# Side-chain changes in a minibinder for a YhcH/YjgK/YiaL family protein

The target is a YhcH/YjgK/YiaL family protein from Verrucomicrobiota: MIVDTINNASEYFSLGNHIKTALLHLSQTDFSSIKPGRYEIEGEQVFALVENYLPKPPKEGFWEAHKKHLDVQYIFSGQERIGYAPVSTMEPGPYNPNKDFYKLKGQGDFVTLHTGQFAILKPQDAHMPGIETAERQQVKKVVIKLRI

The starting binder has 66 residues: MDMEEFMNRNGYDLLNVFWADEEDGVDYFSVEVLDRRDPDPKRRYHAIVAEKRGEYEIVTIEPIEN

Folding the sequences together gives this model.
Amino acid sequence: MIVDTINNASEYFSLGNHIKTALLHLSQTDFSSIKPGRYEIEGEQVFALVENYLPKPPKEGFWEAHKKHLDVQYIFSGQERIGYAPVSTMEPGPYNPNKDFYKLKGQGDFVTLHTGQFAILKPQDAHMPGIETAERQQVKKVVIKLRI
Amino acid sequence: MDMEEFMNRNGYDLLNVFWADEEDGVDYFSVEVLDRRDPDPKRRYHAIVAEKRGEYEIVTIEPIEN
């Protein structure tokens, strides 16, 4: 898992063209008036999910991972905690190929993502997003899905 | 009309909005709401909301069990 501020986005462009496209899109877009939904950036290879929600207590969270996409999870406004653990340390559940999604059981560590920060999540990165901080705040998050 | 205005007109306060799926030009959203008519002000409901061309429909709505 990579965590940084969008101001440092250029440090990660060498990781791939889709990552560069995703980070440039995040840095150049004002999401304040963009409604929740799915938005294509490069056809089905790179698309954004704009989400608006109140983060939840850790007991309501679940660990998840993906096999066919990378995630770039960007906090446009608000803040949340995201859990991290290597998939190799966890017990995987059934894989849903239509959603590129599966749940896992296990334990991990949490980091707070603040406004203007992003996380890059690879298939080996189990994550528990959307977890409340001490001050529960509404979050606008952009999740860019990058096809591998 | 947007989804927040639609849900408010139907007596709900919109908390969470996630895009879930698309089928035949219809977008489906997974949402969480509070029901203004519920005597428990913290009871959450999960809804599936369909959207096409700015028109909204609540497809399902159920209380969230803890």
């Amino acid at each position: 898992m990579i965590v940084d501020t969008i101001n440092n986005a250029s440090e990660y462009f060498s990781l791939g063209n889709h990552i560069k496209t995703a980070l440039l899109h995040l840095s150049q877009t004002d999401f304040s008036s963009i409604k929740p939904g799915r938005y294509e950036i490069e056809g089905e290879q790179v698309f954004a999910l704009v989400e608006n929600y109140l983060p939840k207590p850790p007991k309501e969270g679940f660990w998840e991972a993906h096999k066919k996409h990378l995630d770039v999870q960007y906090i446009f406004s608000g803040q949340e905690r995201i859990g991290y653990a290597p998939v190799s340390t966890m017990e995987p559940g059934p894989y849903n190929p239509n959603k590129d999604f599966y749940k896992l059981k296990g334990q991990g560590d949490f980091v707070t993502l603040h406004t203007g920060q992003f996380a890059i999540l690879k298939p080996q990165d189990a994550h528990m997003p959307g977890i409340e901080t001490a001050e529960r705040q509404q979050v606008k998050k952009v999740v860019i899905k990058l096809r591998i | 009309m947007d989804m927040e205005e639609f849900m408010n007109r139907n007596g709900y306060d919109l908390l969470n909005v996630f895009w879930a799926d698309e089928e035949d030009g219809v977008d489906y959203f997974s949402v969480e709401v509070l029901d203004r008519r519920d005597p428990d002000p913290k009871r959450r409901y999960h809804a599936i909301v369909a959207e096409k061309r700015g028109e909204y429909e609540i497809v399902t709505i159920e209380p969230i069990e803890n």

The site spans the target's strand residues G37, R38, L49 and E51 to Y53, loop residues including K35, P36, L54, K99 and Q138, and E60 in a helix. The binder meets it mainly through positions 15 to 19 of its first strand.

All structures and binding outcomes here are computed, not measured. Each variant is compared with the parent sequence, the best design up to that point.

## L to A at position 15, V to A at 17, F to L at 18, F to Y at 29

What follows from shrinking three side chains on the binder's first strand and adding a hydroxyl on its second?

Predicted affinity falls sharply. In the parent sequence, L15 bonds through its backbone to target Q138, V17 rests on target P36, F18 lies against target E51 and Y53, and F29 covers target G37. The variant has no reliable placement. Lost packing is a plausible cause, but no single change can be blamed.

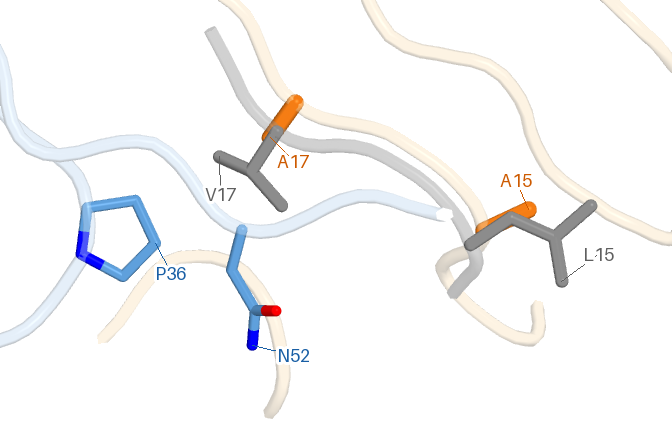
L to A at 15 and V to A at 17 are shown with target P36 and N52, with old side chains gray, new ones orange and target residues blue. Dashes in these pictures mark polar contacts in a single prediction; the text counts only contacts that most of the models share.

## L to N at position 15, F to P at 18, F to Y at 29, N to D at 66

How does the binder fare with these three strand changes and an acidic last residue?

It underperforms badly in silico, and its position becomes uncertain. Binder N66 only grazes target E60 in the parent sequence, whereas the other three positions sit in the interface. Proline at 18 removes an aromatic ring and suits strands poorly, making it one suspect among several.

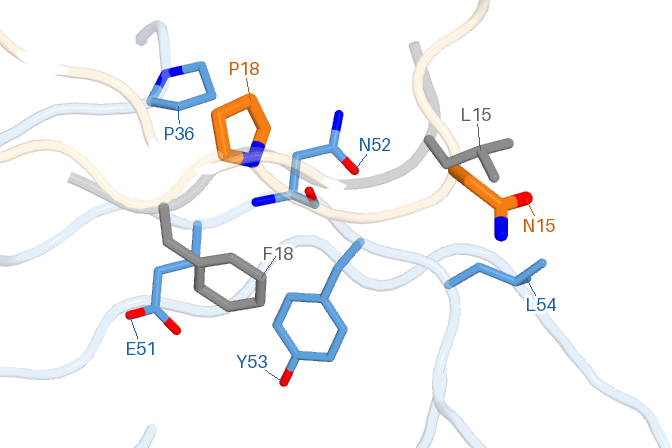
L to N at 15 and F to P at 18 are overlaid on the earlier pose, beside target P36 and E51 to L54.

## N to S at position 16, V to E at 17

What do a smaller polar residue and an acidic neighbor do in the first strand?

They give a far better predicted binder, which becomes the parent sequence. Like N16, binder S16 touches target Y53, though the hydrogen bond to the backbone of target L54 is absent in this model. Binder E17 keeps valine's contact with target P36 and its backbone pairing with target N52. These contacts do not explain the gain, and neither change can be credited alone.

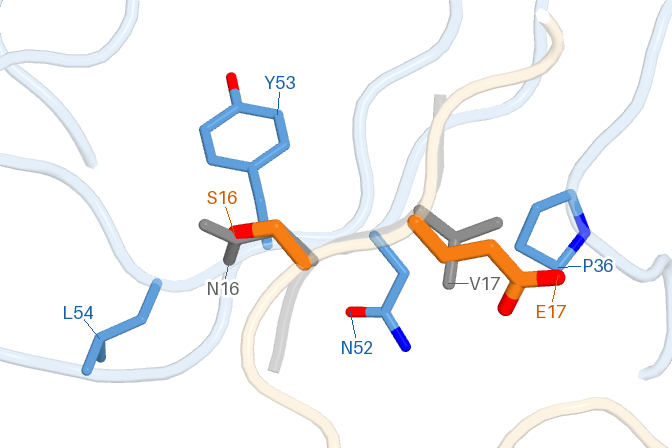
N to S at 16 and V to E at 17 appear with target P36, N52, Y53 and L54.

## L to Q at position 15

Does a polar side chain at this first-strand position make a difference?

Predicted affinity is about level, so L15 stays. Both residues hydrogen-bond to target Q138 through the binder's backbone, which may be why the side chain matters little in this exchange.

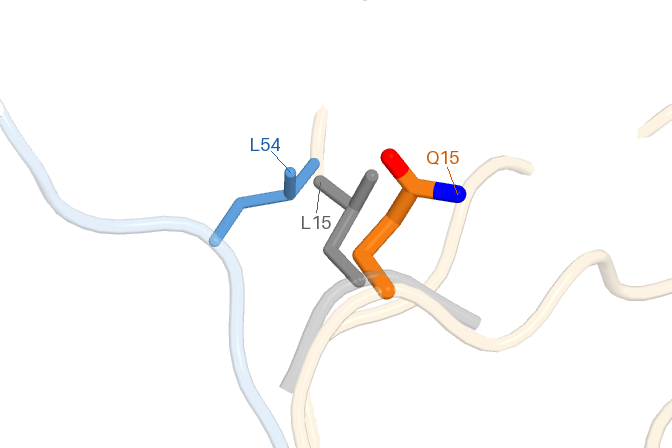
L to Q at 15 is shown near target L54.

## F to R at position 18

What happens when a first-strand aromatic ring gives way to a long, positive side chain?

The variant performs about the same in silico, and F18 is kept. Binder R18 lies against target E51 and Y53 just as phenylalanine does. Its long stem and flat tip can probably stand in for the ring.

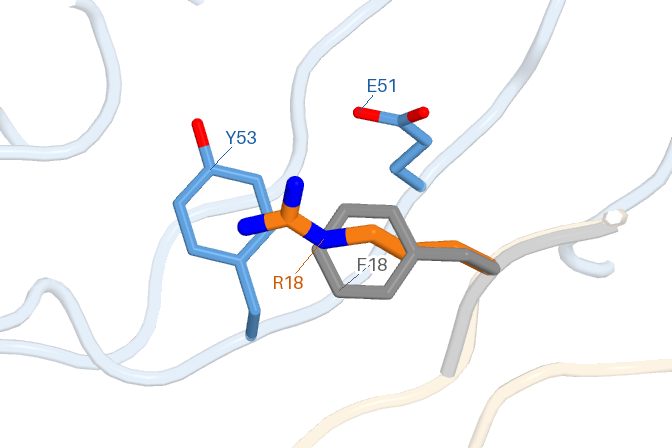
F to R at 18 is shown with target E51 and Y53.

## E to W at position 17

How does a bulky aromatic residue do at this point in the first strand?

It makes a much poorer predicted binder. Binder W17 retains the contact with target P36 and the backbone bond to target N52, and also presses against N52. The contacts give no clear cause, though the loss of charge or the rigid bulk could matter.

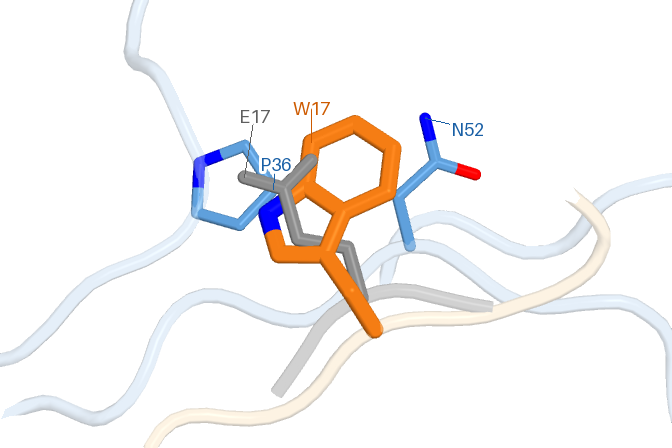
E to W at 17 appears beside target P36 and N52.

## F to P at position 18, E to F at 32

What comes of proline in the first strand together with phenylalanine in the second?

Predicted affinity drops steeply, and no dependable complex emerges. The changes remove the ring that meets target E51 and Y53 and the acid that forms a salt bridge with target K56. Either loss could contribute, as could a distorted strand.

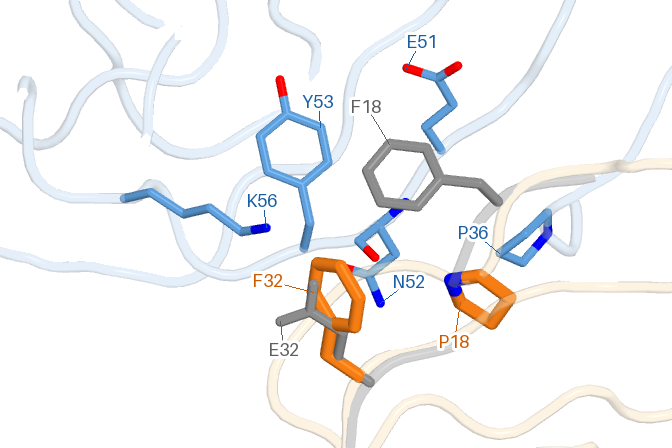
F to P at 18 and E to F at 32 are overlaid on the earlier pose, with target P36, E51 to Y53 and K56.

## E to P at position 17

What is the effect of a lone proline in the first strand?

The variant underperforms by a wide margin in silico and cannot be placed with confidence. Binder E17 pairs backbone to backbone with target N52. Proline has no amide hydrogen and restricts the backbone, so it probably disrupts that pairing.

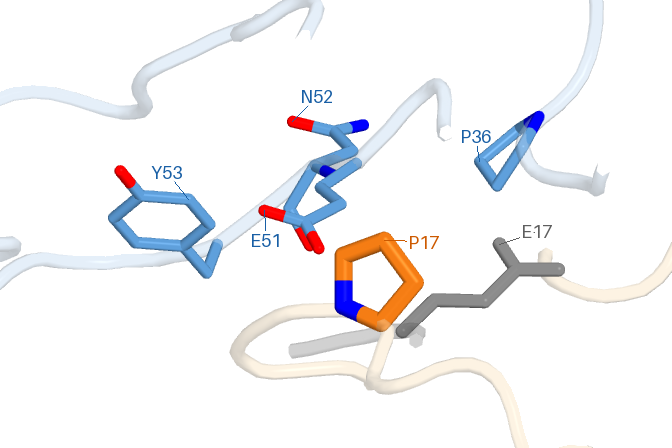
E to P at 17 is overlaid on the earlier pose, with target P36 and E51 to Y53.

## F to R at position 18, W to E at 19

How do opposite charges compare with the first strand's two aromatic residues?

The result is a far poorer predicted binder with no settled placement. Arginine at 18 is neutral by itself, which points to position 19. Binder W19 spreads over target G37, R38 and L49, a surface that a smaller, charged glutamate is unlikely to cover.

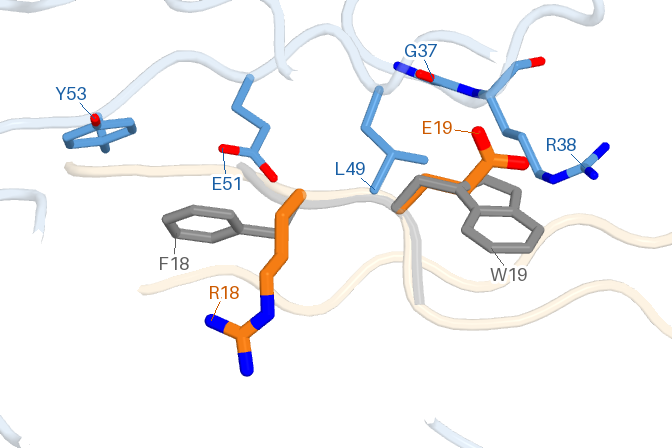
W to E at 19 and F to R at 18 are overlaid on the earlier pose, with target G37, R38, L49, E51 and Y53.

## M to Q at position 1

Does the identity of the binder's first residue matter?

Predicted affinity hardly moves, and M1 remains. This loop residue only brushes target K35, and glutamine makes no lasting contact, so there seems to be little to lose.

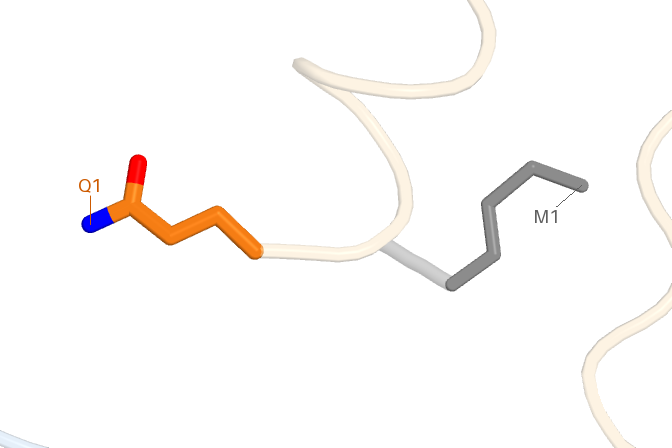
M to Q at 1 is shown with the old binder laid onto the new pose and no target residue close enough to draw.

## N to S at position 8

What does a smaller polar residue do in the binder's helix?

It outperforms the parent sequence in silico and is carried forward. Neither asparagine nor serine has a persistent contact with the target, so the interface does not explain the gain. An effect on the binder's own fold is possible.

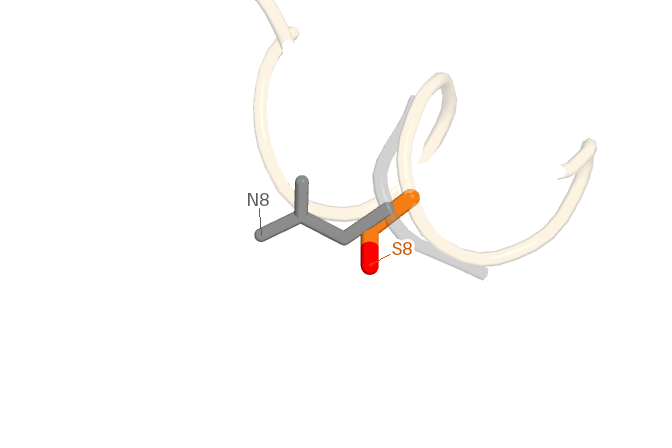
N to S at 8 is shown with no target residue close enough to draw.

## F to Y at position 18, W to K at 19

What if the first strand carries tyrosine and lysine side by side?

Predicted affinity falls a long way, and the binding geometry becomes uncertain. Tyrosine preserves a ring for target E51 and Y53, but lysine gives up the broad face of binder W19 and brings a positive charge toward target R38. Position 19 is the likelier cause, although neither change is tested alone.

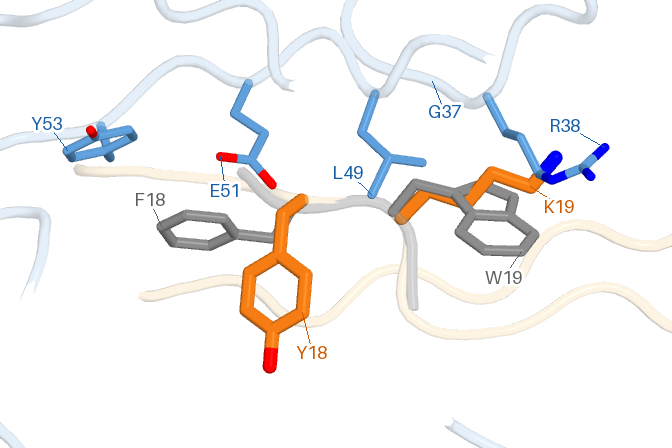
F to Y at 18 and W to K at 19 are overlaid on the earlier pose, with target G37, R38, L49, E51 and Y53.

## D to Y at position 2, R to L at 44

What is the result of replacing charged residues in the opening loop and third strand?

This is a poorer predicted binder. Binder Y2 touches target K35 as aspartate does, but L44 loses arginine's salt bridge to target E60. The backbone bond between binder L15 and target L54 also disappears. These losses may explain the decline, though the two changes cannot be separated.

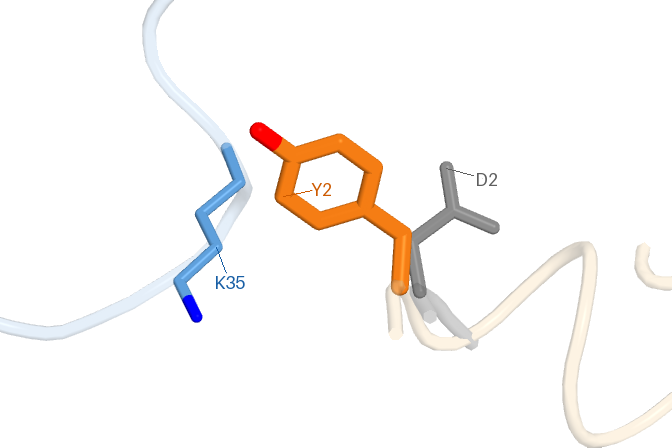
D to Y at 2 is shown with target K35.

## E to A at position 4, F to Y at 6, D to Q at 27, K to D at 52

How do two helix changes combine with one each in the binder's second and third strands?

Predicted affinity rises, and all four enter the parent sequence. None of these positions holds a regular contact with the target before or after, so the contacts leave the gain unexplained. Alanine favors helices and might steady the fold, but its share is unknown.

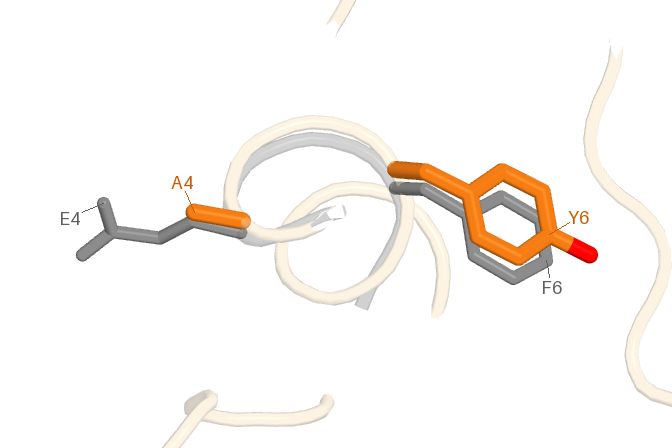
E to A at 4 and F to Y at 6 are shown with no target residue close enough to draw.

## D to L at position 21

How does a hydrophobic residue compare with an acid late in the first strand?

It underperforms in silico. Binder D21 forms a salt bridge with target K99, while leucine makes no sustained contact. This spot appears to favor a negative charge over a hydrophobic surface.

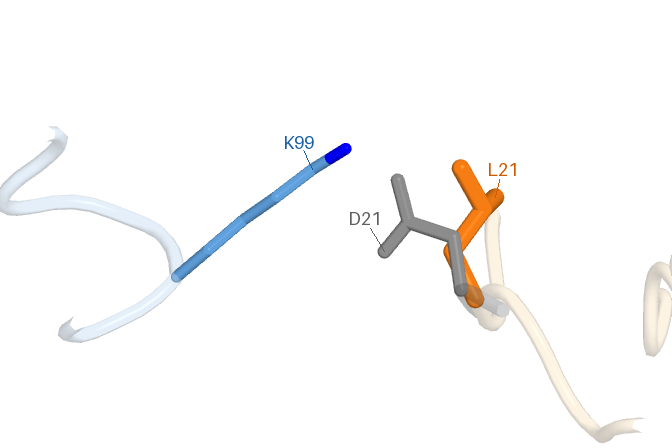
D to L at 21 is shown with target K99.

## S to L at position 16, E to L at 17, F to K at 18, D to Y at 21

What happens when four first-strand residues change together?

The variant is a much poorer predicted binder, without a trustworthy placement. In the parent sequence, binder S16 now hydrogen-bonds to the backbone of target L54, and E17 and F18 meet target P36 and E51 to Y53. Tyrosine at 21 also cannot form the salt bridge to target K99. Several losses may add up.

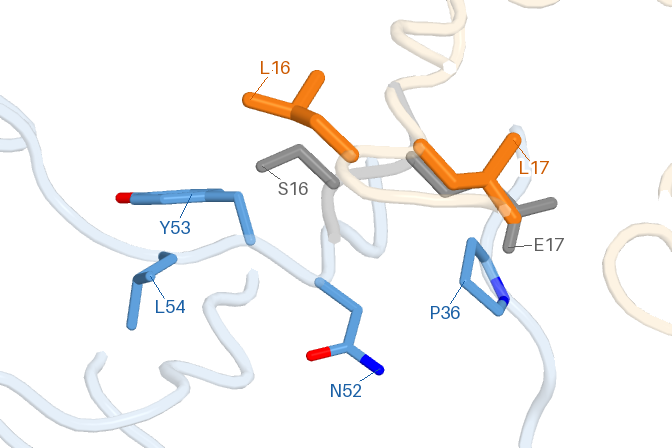
E to L at 17 and S to L at 16 appear with target P36, N52, Y53 and L54.

## M to L at position 7, F to R at 18, F to W at 29, K to E at 42

What is the outcome of changes spread over the helix, two strands and a loop?

Predicted affinity declines greatly, and the complex is poorly defined. Binder M7 and K42 make no regular target contact, and R18 is neutral in an earlier parent sequence. Suspicion falls on W29, whose larger ring may not fit where phenylalanine covers target G37, but it is not isolated.

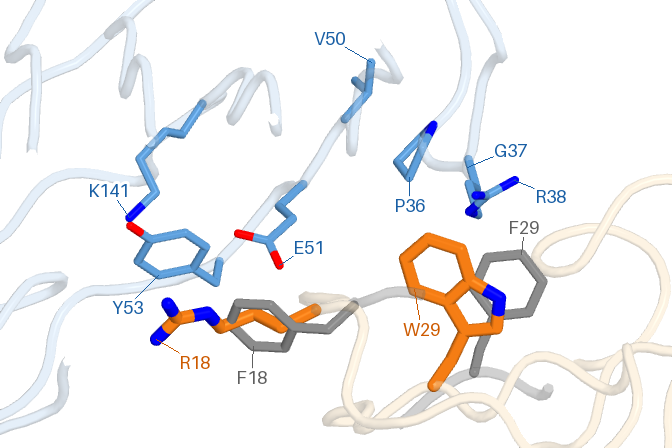
F to R at 18 and F to W at 29 appear with target P36 to R38, V50, E51, Y53 and K141.

## F to W at position 29, N to P at 66

How does a larger second-strand ring fare alongside a terminal proline?

The pair underperforms heavily in silico, leaving the binder's position unresolved. Binder N66 scarcely reaches target E60, so crowding near target G37 is the more plausible cause. Every variant with Y or W at 29 fares much worse, though each carries other changes.

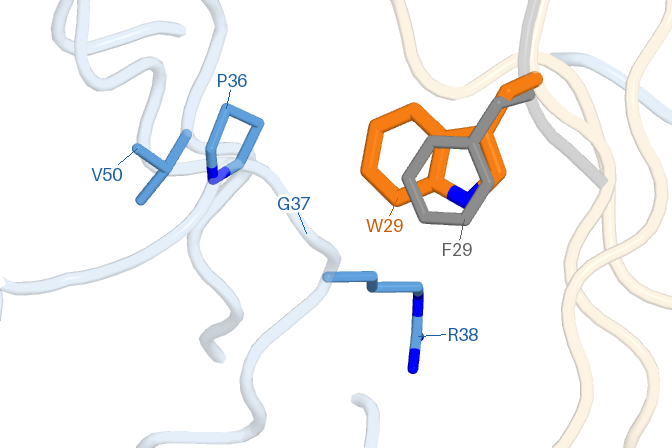
F to W at 29 is shown with target P36, G37, R38 and V50.

## E to S at position 17

What does a short, uncharged polar residue do at this first-strand position?

Predicted affinity falls markedly. Binder S17 keeps the backbone bond to target N52 but no longer reaches target P36, and neighboring binder S16 loses its bond to target L54. Backbone pairing alone seems insufficient, with glutamate's reach perhaps helping to seat the strand.

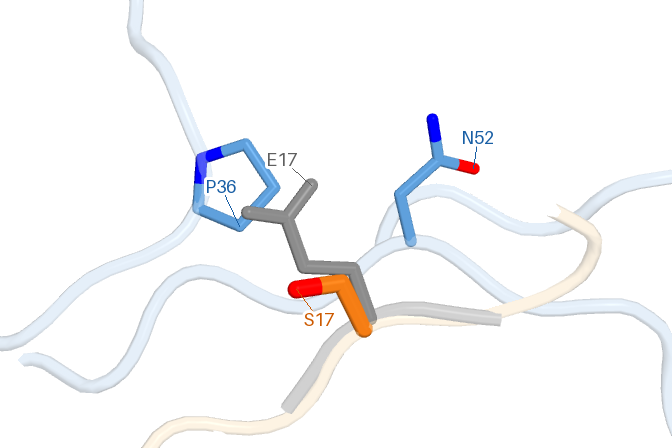
E to S at 17 is shown with target P36 and N52.

## The resulting design

The best design carries A4, Y6, S8, S16, E17, Q27 and D52. It is a far better predicted binder than the start, with a confidently modelled interface.

Its sequence is: MDMAEYMSRNGYDLLSEFWADEEDGVQYFSVEVLDRRDPDPKRRYHAIVAEDRGEYEIVTIEPIEN

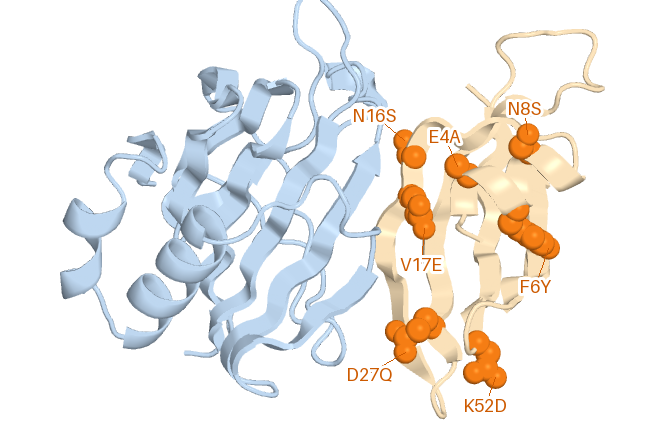
The whole final complex shows the target in pale blue, the binder in pale orange and side chains that differ from the start as orange spheres.

## What this target wants from a binder

The predictions favor an intact strand from binder position 15 to 21, with backbone bonds from L15 to target L54 and Q138, from E17 to target N52, and from A20 to target K99. Along it they favor S16 with E17, the serine bonding to target L54 and the glutamate resting on target P36. Position 15 accepts L or Q, and position 18 accepts F or R against target E51 and Y53.

The models also favor keeping the aromatic faces of binder W19 over target G37, R38 and L49 and binder F29 over target G37. At the edges they favor an acid at 21 for target K99 and, less certainly, arginine at 44 for target E60, despite the like charge of target R136 nearby.

They disfavor W, S or P at 17 and leucine at 21. On the evidence of combined changes, they also disfavor proline at 18, a charge at 19 and a larger ring at 29.